# Designing a minibinder for archaeal Cmr5

The target is the archaeal CRISPR type III-B/RAMP module-associated protein Cmr5.

Target sequence: MDYIDYVIEYGKKLESKKLQCKNIDAFVRRAEDFPSLVAQEGLVPAMTFYYAKAEGKVNNLESAECDEVENEGKGYSVYLMFLTDVLNKFGNIKCNNSLECIKEVRKNELIITRKILPILIEMKKVAKMID

Starting binder sequence: GKDKMRELLSAVRAAARQIREDGDEAVPVTLDGILSDDDVDEDDPLGRIVNSGFWLTVEPVDGDVEVFLIDLDTGEEVEVSLEEALDFVEEQIQ

This is the structural model for those sequences.
């Protein structure tokens, strides 16, 4: 699967969520911040930080409450669900929750980062375009 | 600035030593902050990337050492030889 096609399809879900809610500012902020945090701190520390902010929770975009995508202090759990999907589809690992994903990413952090970082950047661009 | 370029130069050289001496497979180079320099040649792919945020690794390739960069704003990927990367950074310092 081409990751551009994946990001476009996820973008369609974001557009639908924006129509359902007032905005998607929280998701946009998380998508803007995460790639920079990865570059500055590394993928595992960036993931750990977002998981701590989400209090260990992940949330599906489509079923998440609007506050979770509108409130700029939130959006961590929705972004982490997006990230989990990217890791499984493009990161050549299998993981279903935060600690499992961190454990698997640590095994090959730099290679996984190289594979997924362009995808995370493309999502940032699409999210900003929709916003 | 020149201080961030000197920091980048030192970090890339250190990463190359880790690969050559310790046998590491890939070494990330992380810097605090964004390298910004109004005089950087934007027609040069390296010039465009260093004026934005970037992710950089130094990697062994077929007995050589190469530098791989990803532009955090555009997603542009650039792979250059260690020598080309060092020459570019040294030019920014002068």
């Amino acid at each position: 699967m081409d990751y551009i096609d994946y990001v476009i399809e996820y973008g369609k879900k974001l557009e639908s969520k924006k129509l359902q809610c007032k905005n998607i500012d929280a998701f946009v902020r998380r998508a803007e911040d995460f790639p920079s945090l990865v570059a500055q701190e590394g993928l595992v520390p960036a993931m750990t930080f977002y998981y701590a902010k989400a209090e260990g929770k992940v949330n599906n975009l489509e079923s998440a409450e609007c506050d979770e995508v509108e409130n700029e202090g939130k959006g961590y759990s929705v972004y982490l669900m997006f990230l989990t999907d990217v890791l499984n589809k493009f990161g050549n690992i299998k993981c279903n929750n935060s600690l499992e994903c961190i454990k698997e990413v640590r095994k090959n952090e730099l290679i996984i980062t190289r594979k997924i970082l362009p995808i995370l950047i493309e999502m940032k661009k699409v999210a900003k375009m929709i916003d | 600035g020149k201080d961030k370029m000197r920091e980048l130069l030192s970090a890339v050289r250190a990463a190359a030593r880790q690969i050559r001496e310790d046998g590491d497979e890939a070494v990330p180079v992380t810097l605090d902050g964004i390298l910004s320099d109004d005089d950087v040649d934007e027609d040069d792919p390296l010039g465009r990337i260093v004026n934005s945020g970037f992710w950089l690794t130094v990697e062994p390739v077929d007995g050589d050492v190469e530098v791989f960069l990803i532009d955090l704003d555009t997603g542009e990927e650039v792979e250059v030889s260690l020598e080309e990367a060092l020459d570019f950074v040294e030019e920014q310092i002068q």

All structures and outcomes here are predicted by a model, and none is measured.

## p.Glu59Asn + p.Leu72His

What happens when the binder takes asparagine at strand position 59 and histidine at loop position 72?

Prediction: Affinity is predicted to decrease, so the starting binder remains the parent sequence. Binder Glu59 originally forms a salt bridge with target Arg114, while binder Leu72 rests against target Ala39 and Leu117. The mutant cannot be placed reliably, perhaps because it gives up both a charge pair and a nonpolar side chain.

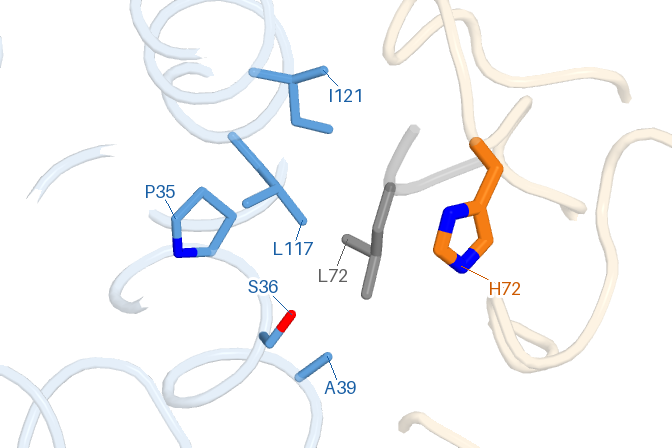
Binder p.Leu72His is overlaid on the parent pose near target Ala39 and Leu117, with the old side chain gray, the new one orange and target residues blue. Here and below, any dashes link polar atoms that lie close in one sampled model; the text follows the consensus of the predictions, so the two can differ.

## p.Leu31Lys + p.Ile70Tyr

How do lysine and tyrosine fare at these binder strand positions?

Prediction: The mutant is a poorer predicted binder and is discarded. Binder Leu31 has no consistent target contact, but Ile70 meets target Leu117 and Pro118. Tyrosine may crowd that nonpolar patch, though no dependable pose shows this.

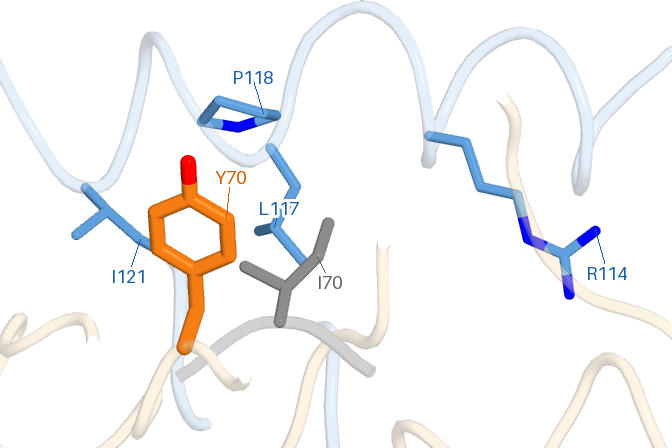
Binder p.Ile70Tyr appears beside target Leu117 and Pro118.

## p.Pro28Arg + p.Phe54Tyr + p.Ile70Leu

What follows from one replacement in each of the binder's first three strands?

Prediction: Predicted affinity is essentially unchanged, and the parent sequence stays. Binder Arg28 keeps proline's contact with target Leu110 and adds a hydrogen bond to the target's Ala39 backbone. Binder Leu70 retains isoleucine's partners and also reaches target Ile121, while binder Tyr54 has no steady partner. Binder Trp55 trades target Arg114 for Leu110. Extra contacts need not improve a design.

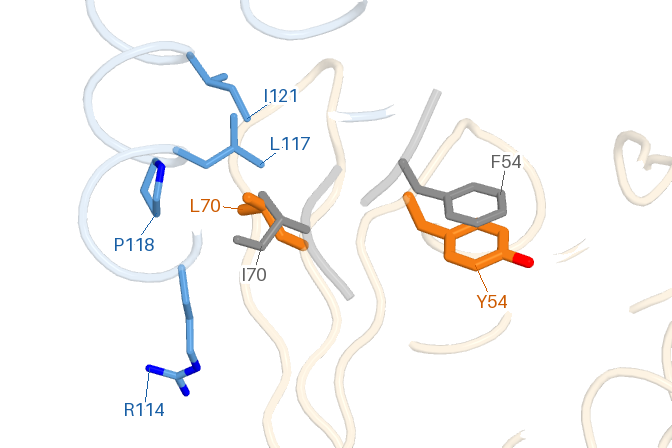
Binder p.Ile70Leu + p.Phe54Tyr is shown with target Leu117, Pro118 and Ile121.

## p.Pro28Ser + p.Trp55Tyr

What if the binder's first strand takes serine and its second a smaller aromatic ring?

Prediction: Predicted affinity increases, and this mutant becomes the parent sequence. Binder Ser28 still meets target Leu110. Binder Tyr55 keeps target Thr113 and Leu117 but drops tryptophan's contacts with Ala39 and Arg114, and binder Glu59 now nestles against that arginine. The smaller ring may fit more easily, or removing proline may relax the strand.

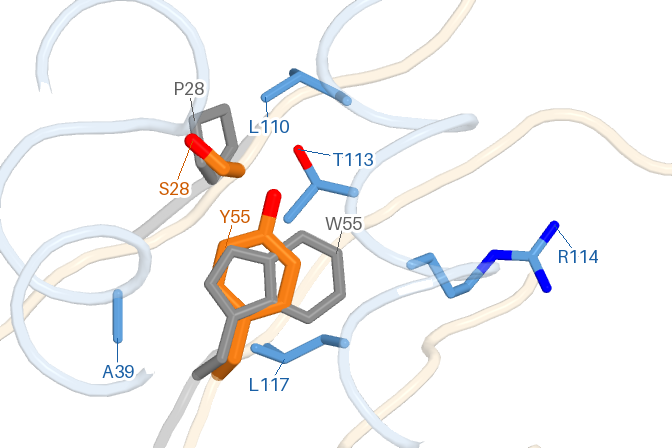
Binder p.Trp55Tyr + p.Pro28Ser appears with target Leu110, Thr113 and Leu117.

## p.Thr57Tyr + p.Phe68Gln

How does the binder respond to gaining a ring on one strand and losing one on the next?

Prediction: The mutant is far inferior by the score and is dropped. Binder Thr57 only grazes target Leu110 and Arg114, whereas binder Phe68 lies against that arginine. Aromatic rings suit arginine's flat, charged end, so losing phenylalanine may matter, as may crowding at 57. The new pose is uncertain.

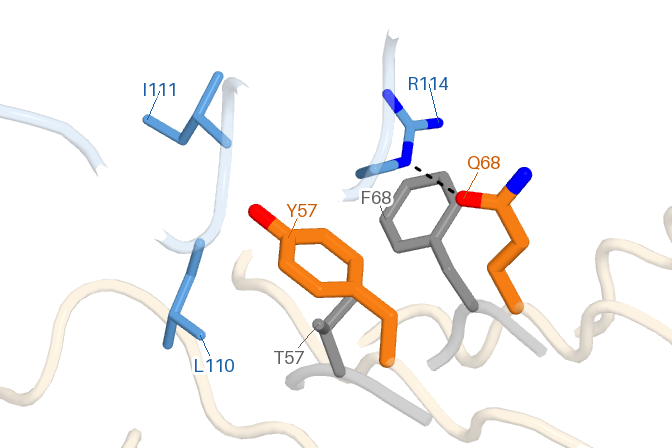
Binder p.Thr57Tyr + p.Phe68Gln is drawn with target Leu110, Ile111 and Arg114.

## p.Phe68Gln + p.Gly75Tyr

What if the same glutamine accompanies tyrosine in the binder's fourth strand?

Prediction: Predicted affinity decreases sharply, leaving the parent sequence in place. The ring against target Arg114 is again removed, and a large side chain replaces binder Gly75, which skims target Pro118 and Ile121. Either change could explain why no convincing complex emerges.

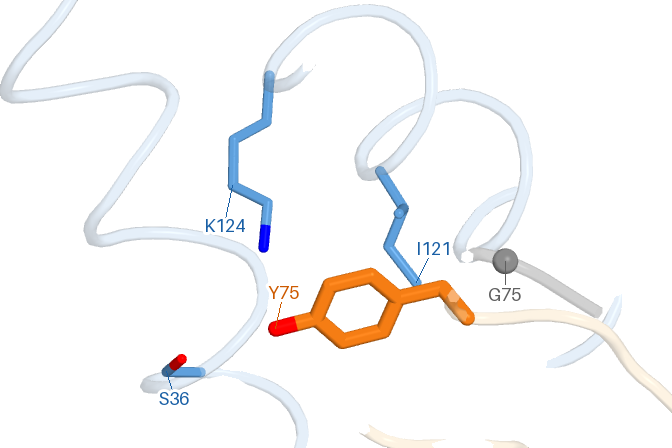
Binder p.Gly75Tyr is superimposed on the parent pose near target Ile121 and Lys124.

## p.Ala26Met + p.Tyr55Val

What comes of lengthening a binder loop side chain while shortening the one at 55?

Prediction: This is a much poorer predicted binder and is not kept. In the parent sequence, Ala26 touches target Leu110, and binder Tyr55 covers target Thr113 and Leu117. Valine may fall short of that surface, or methionine may be too bulky; the mutant's placement is unresolved.

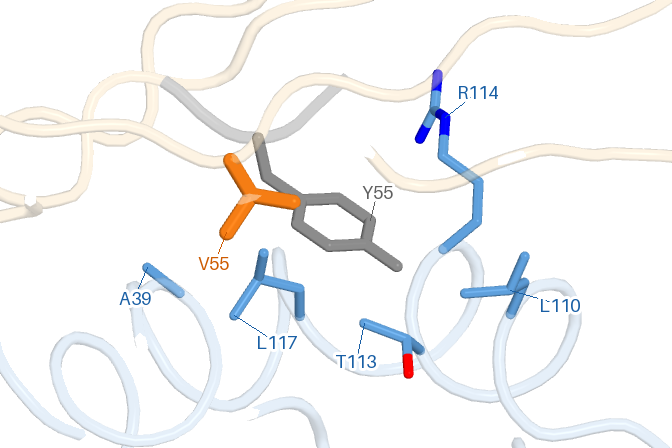
Binder p.Tyr55Val is shown near target Thr113 and Leu117.

## p.Tyr55Arg + p.Glu77Ser

How does a more positive binder sheet fare?

Prediction: By the score it is far inferior, so neither replacement is retained. The binder loses its ring at 55 and the Glu77 carboxylate that pairs with target Arg114, and it finds no reliable pose. Repulsion from that target arginine may compound the lost packing.

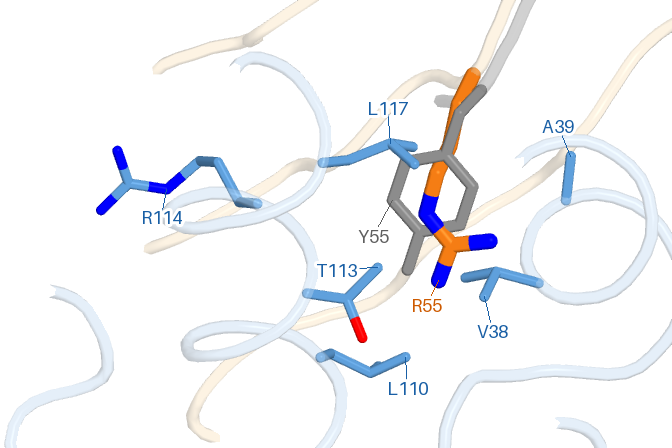
Binder p.Tyr55Arg appears among target Thr113, Arg114 and Leu117.

## p.Phe68Asp + p.Gly75Phe

What results from an acid at binder position 68 and phenylalanine at 75?

Prediction: A large decrease in predicted affinity leaves the parent sequence unchanged. Aspartate could in principle pair with target Arg114, but it lacks the broad face of binder Phe68. A ring at 75 may also crowd target Pro118 and Ile121. The modelled complex is too uncertain to distinguish these explanations.

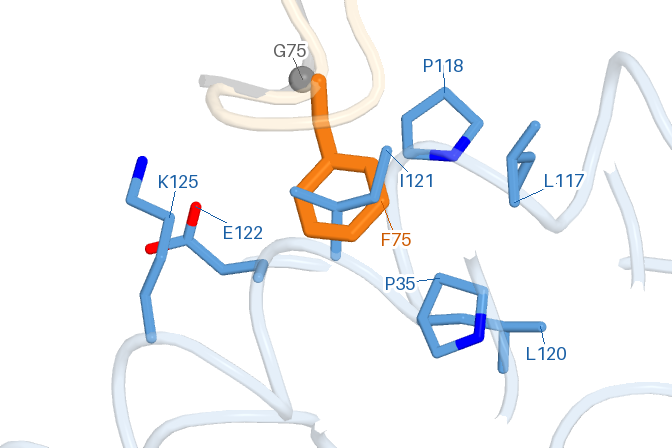
Binder p.Gly75Phe is laid onto the parent pose beside target Pro118 and Ile121.

## p.Thr57Ser + p.Thr74Ser

What happens when two binder threonines each lose a methyl group?

Prediction: The mutant is superior by the score, and both replacements carry forward. Binder Ser57 settles against target Arg114, which threonine only brushes, while binder loop residue 74 keeps its backbone hydrogen bond to target Lys125. Elsewhere, binder Thr30 gains a hydrogen bond to the target's Ala39 backbone, and binder Ala26 and Tyr55 reach target Ile111 and Arg114, respectively. Binder Leu72 loses its backbone bond to target Lys124. The smaller side chains may let the sheet seat differently.

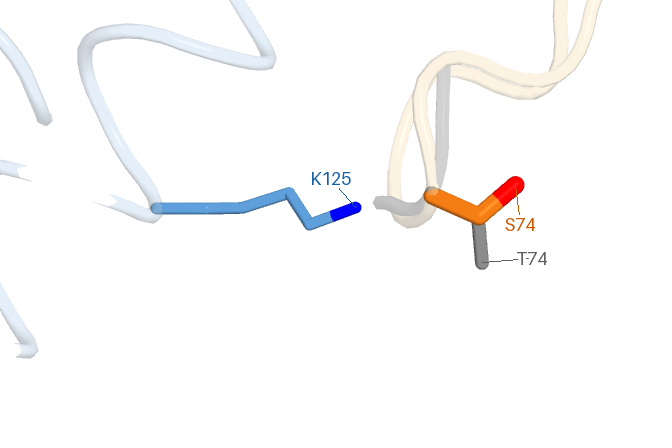
Binder p.Thr74Ser is shown with target Lys125.

## p.Val27Leu + p.Ser74Asp + p.Gly75Leu

What do two leucines and an aspartate do for the binder?

Prediction: They make a far poorer predicted binder, which is set aside. Binder Val27 and Gly75 make only glancing contacts, and Ser74 bonds to target Lys125 through its backbone. Aspartate might attract that lysine, but leucine at 75 may obstruct the approach. No trustworthy pose results.

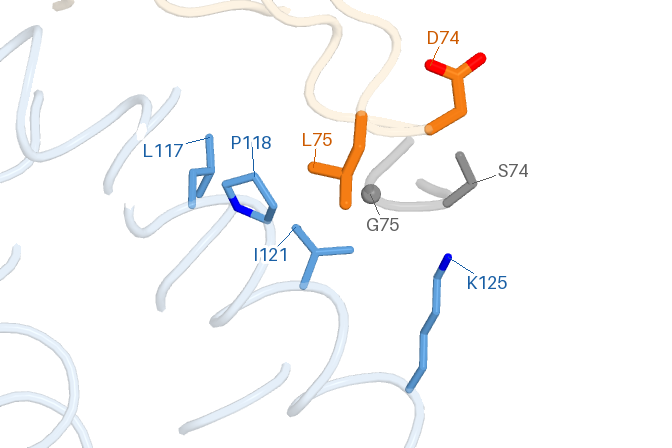
Binder p.Gly75Leu + p.Ser74Asp appears near target Pro118, Ile121 and Lys125.

## p.Thr30Ile + p.Glu59Ile + p.Gly75Ile

How does isoleucine at three binder strand positions compare with the parent sequence?

Prediction: Predicted affinity decreases greatly, and the parent sequence stands. Isoleucine can reproduce neither binder Thr30's hydrogen bond to target Ala39 nor binder Glu59's salt bridge with target Arg114, and it adds bulk at 75. Any of these could account for the poorly defined complex.

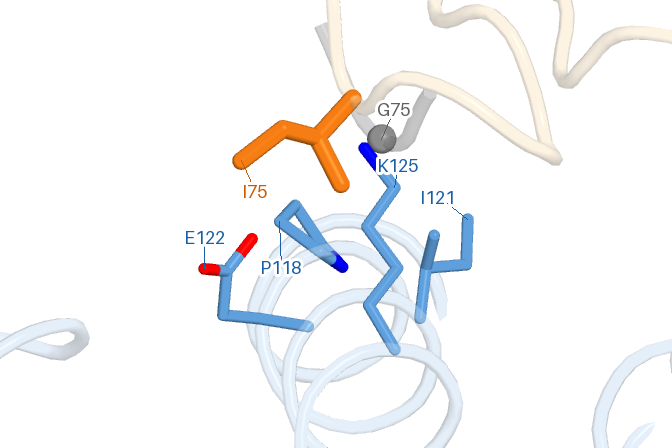
Binder p.Gly75Ile is drawn beside target Pro118 and Ile121.

## p.Ala26Ser + p.Thr30Tyr + p.Tyr55Leu

What if the binder gains tyrosine at 30, loses it at 55 and takes serine at 26?

Prediction: The combination is far inferior by the score and goes no further. It alters the binder's contacts with target Leu110 and Ile111, the Ala39 backbone, and the patch around Thr113. With no settled pose the cause is unclear, though the result fits a preference for a ring at binder position 55.

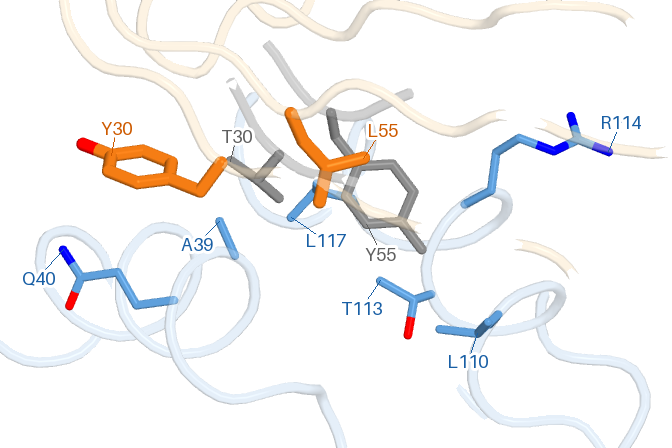
Binder p.Tyr55Leu + p.Thr30Tyr appears with target Ala39, Thr113 and Leu117.

## p.Phe54Val + p.Val61Ile + p.Val65Ile

What is the effect of three nonpolar exchanges in the binder's sheet?

Prediction: The result is a better predicted binder and the new parent sequence. None of these positions touches the target consistently, before or after. Some contacts elsewhere disappear, including the salt bridge from binder Glu77 to target Arg114. The contacts do not explain the gain.

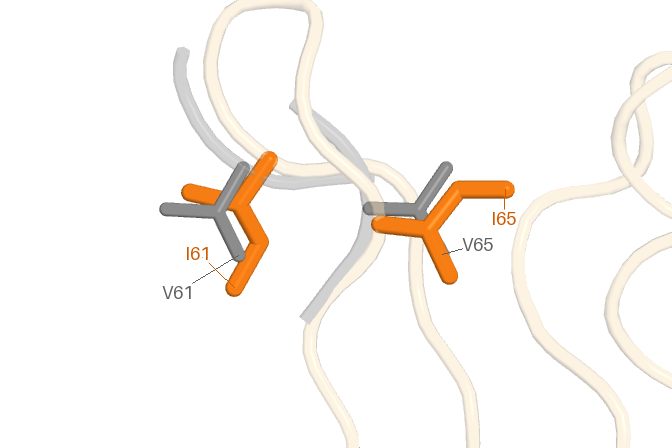
Binder p.Val61Ile + p.Val65Ile is shown with no target residue close enough to draw.

## p.Met5Leu + p.Glu25Val

How do leucine in the binder's first helix and valine in a loop fare?

Prediction: Predicted affinity decreases, and both are left behind. Binder position 5 has no steady target contact either way. Binder Glu25 lightly touches target Lys107, Asn108 and Ile111, whereas valine has no regular partner. A weak attraction to the lysine may be lost.

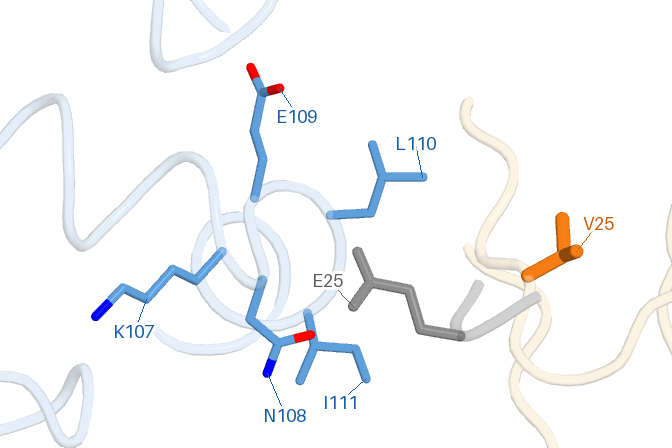
Binder p.Glu25Val is shown near target Lys107, Asn108 and Ile111.

## p.Gly53Pro + p.Glu77Thr

What follows from proline in a binder loop and threonine in the fourth strand?

Prediction: This mutant is superior by the score and is kept. Neither glycine nor proline at binder position 53 engages the target steadily, and binder Thr77 touches target Pro118 more lightly than glutamate does. Proline may stiffen the loop, but the contacts offer no clear explanation.

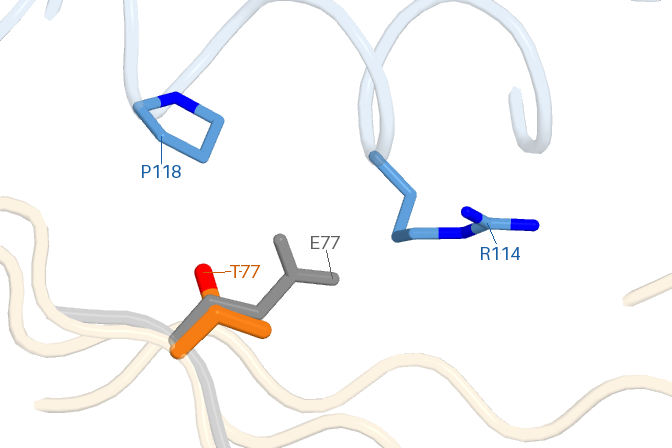
Binder p.Glu77Thr appears with target Arg114 and Pro118.

## What the predictions favor

The best design overall carries p.Pro28Ser + p.Gly53Pro + p.Phe54Val + p.Trp55Tyr + p.Thr57Ser + p.Val61Ile + p.Val65Ile + p.Thr74Ser + p.Glu77Thr. It is far superior to the start by the score, and its interface is confidently modelled.

Final binder sequence: GKDKMRELLSAVRAAARQIREDGDEAVSVTLDGILSDDDVDEDDPLGRIVNSPVYLSVEPIDGDIEVFLIDLDSGETVEVSLEEALDFVEEQIQ

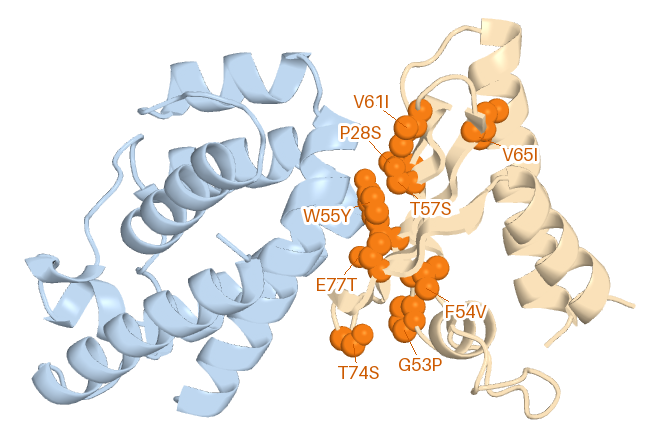
The final complex shows the target in pale blue and the binder in pale orange, with side chains that differ from the start as orange spheres.

The predictions favor a binder sheet that covers the target's nonpolar helical surface and surrounds its Arg114. On the binder, that means an aromatic ring at 68, an acid at 59 and a small serine at 57, all meeting that arginine. Binder position 55 suits tyrosine against target Ala39, Thr113 and Leu117, while binder position 70 suits isoleucine or leucine against target Leu117 and Pro118.

Around this core, binder Thr30 offers a hydroxyl to the target's Ala39 backbone, and binder Ser74 bonds through its own backbone to target Lys125. Binder Ala26 and Leu72 add nonpolar contacts with target Leu110 and Ala39, respectively.

The predictions disfavor binders that put bulk at Gly75, remove the ring at 55 or 68, or give up Thr30 or Glu59. Because every mutant combines replacements, each of these preferences remains an inference.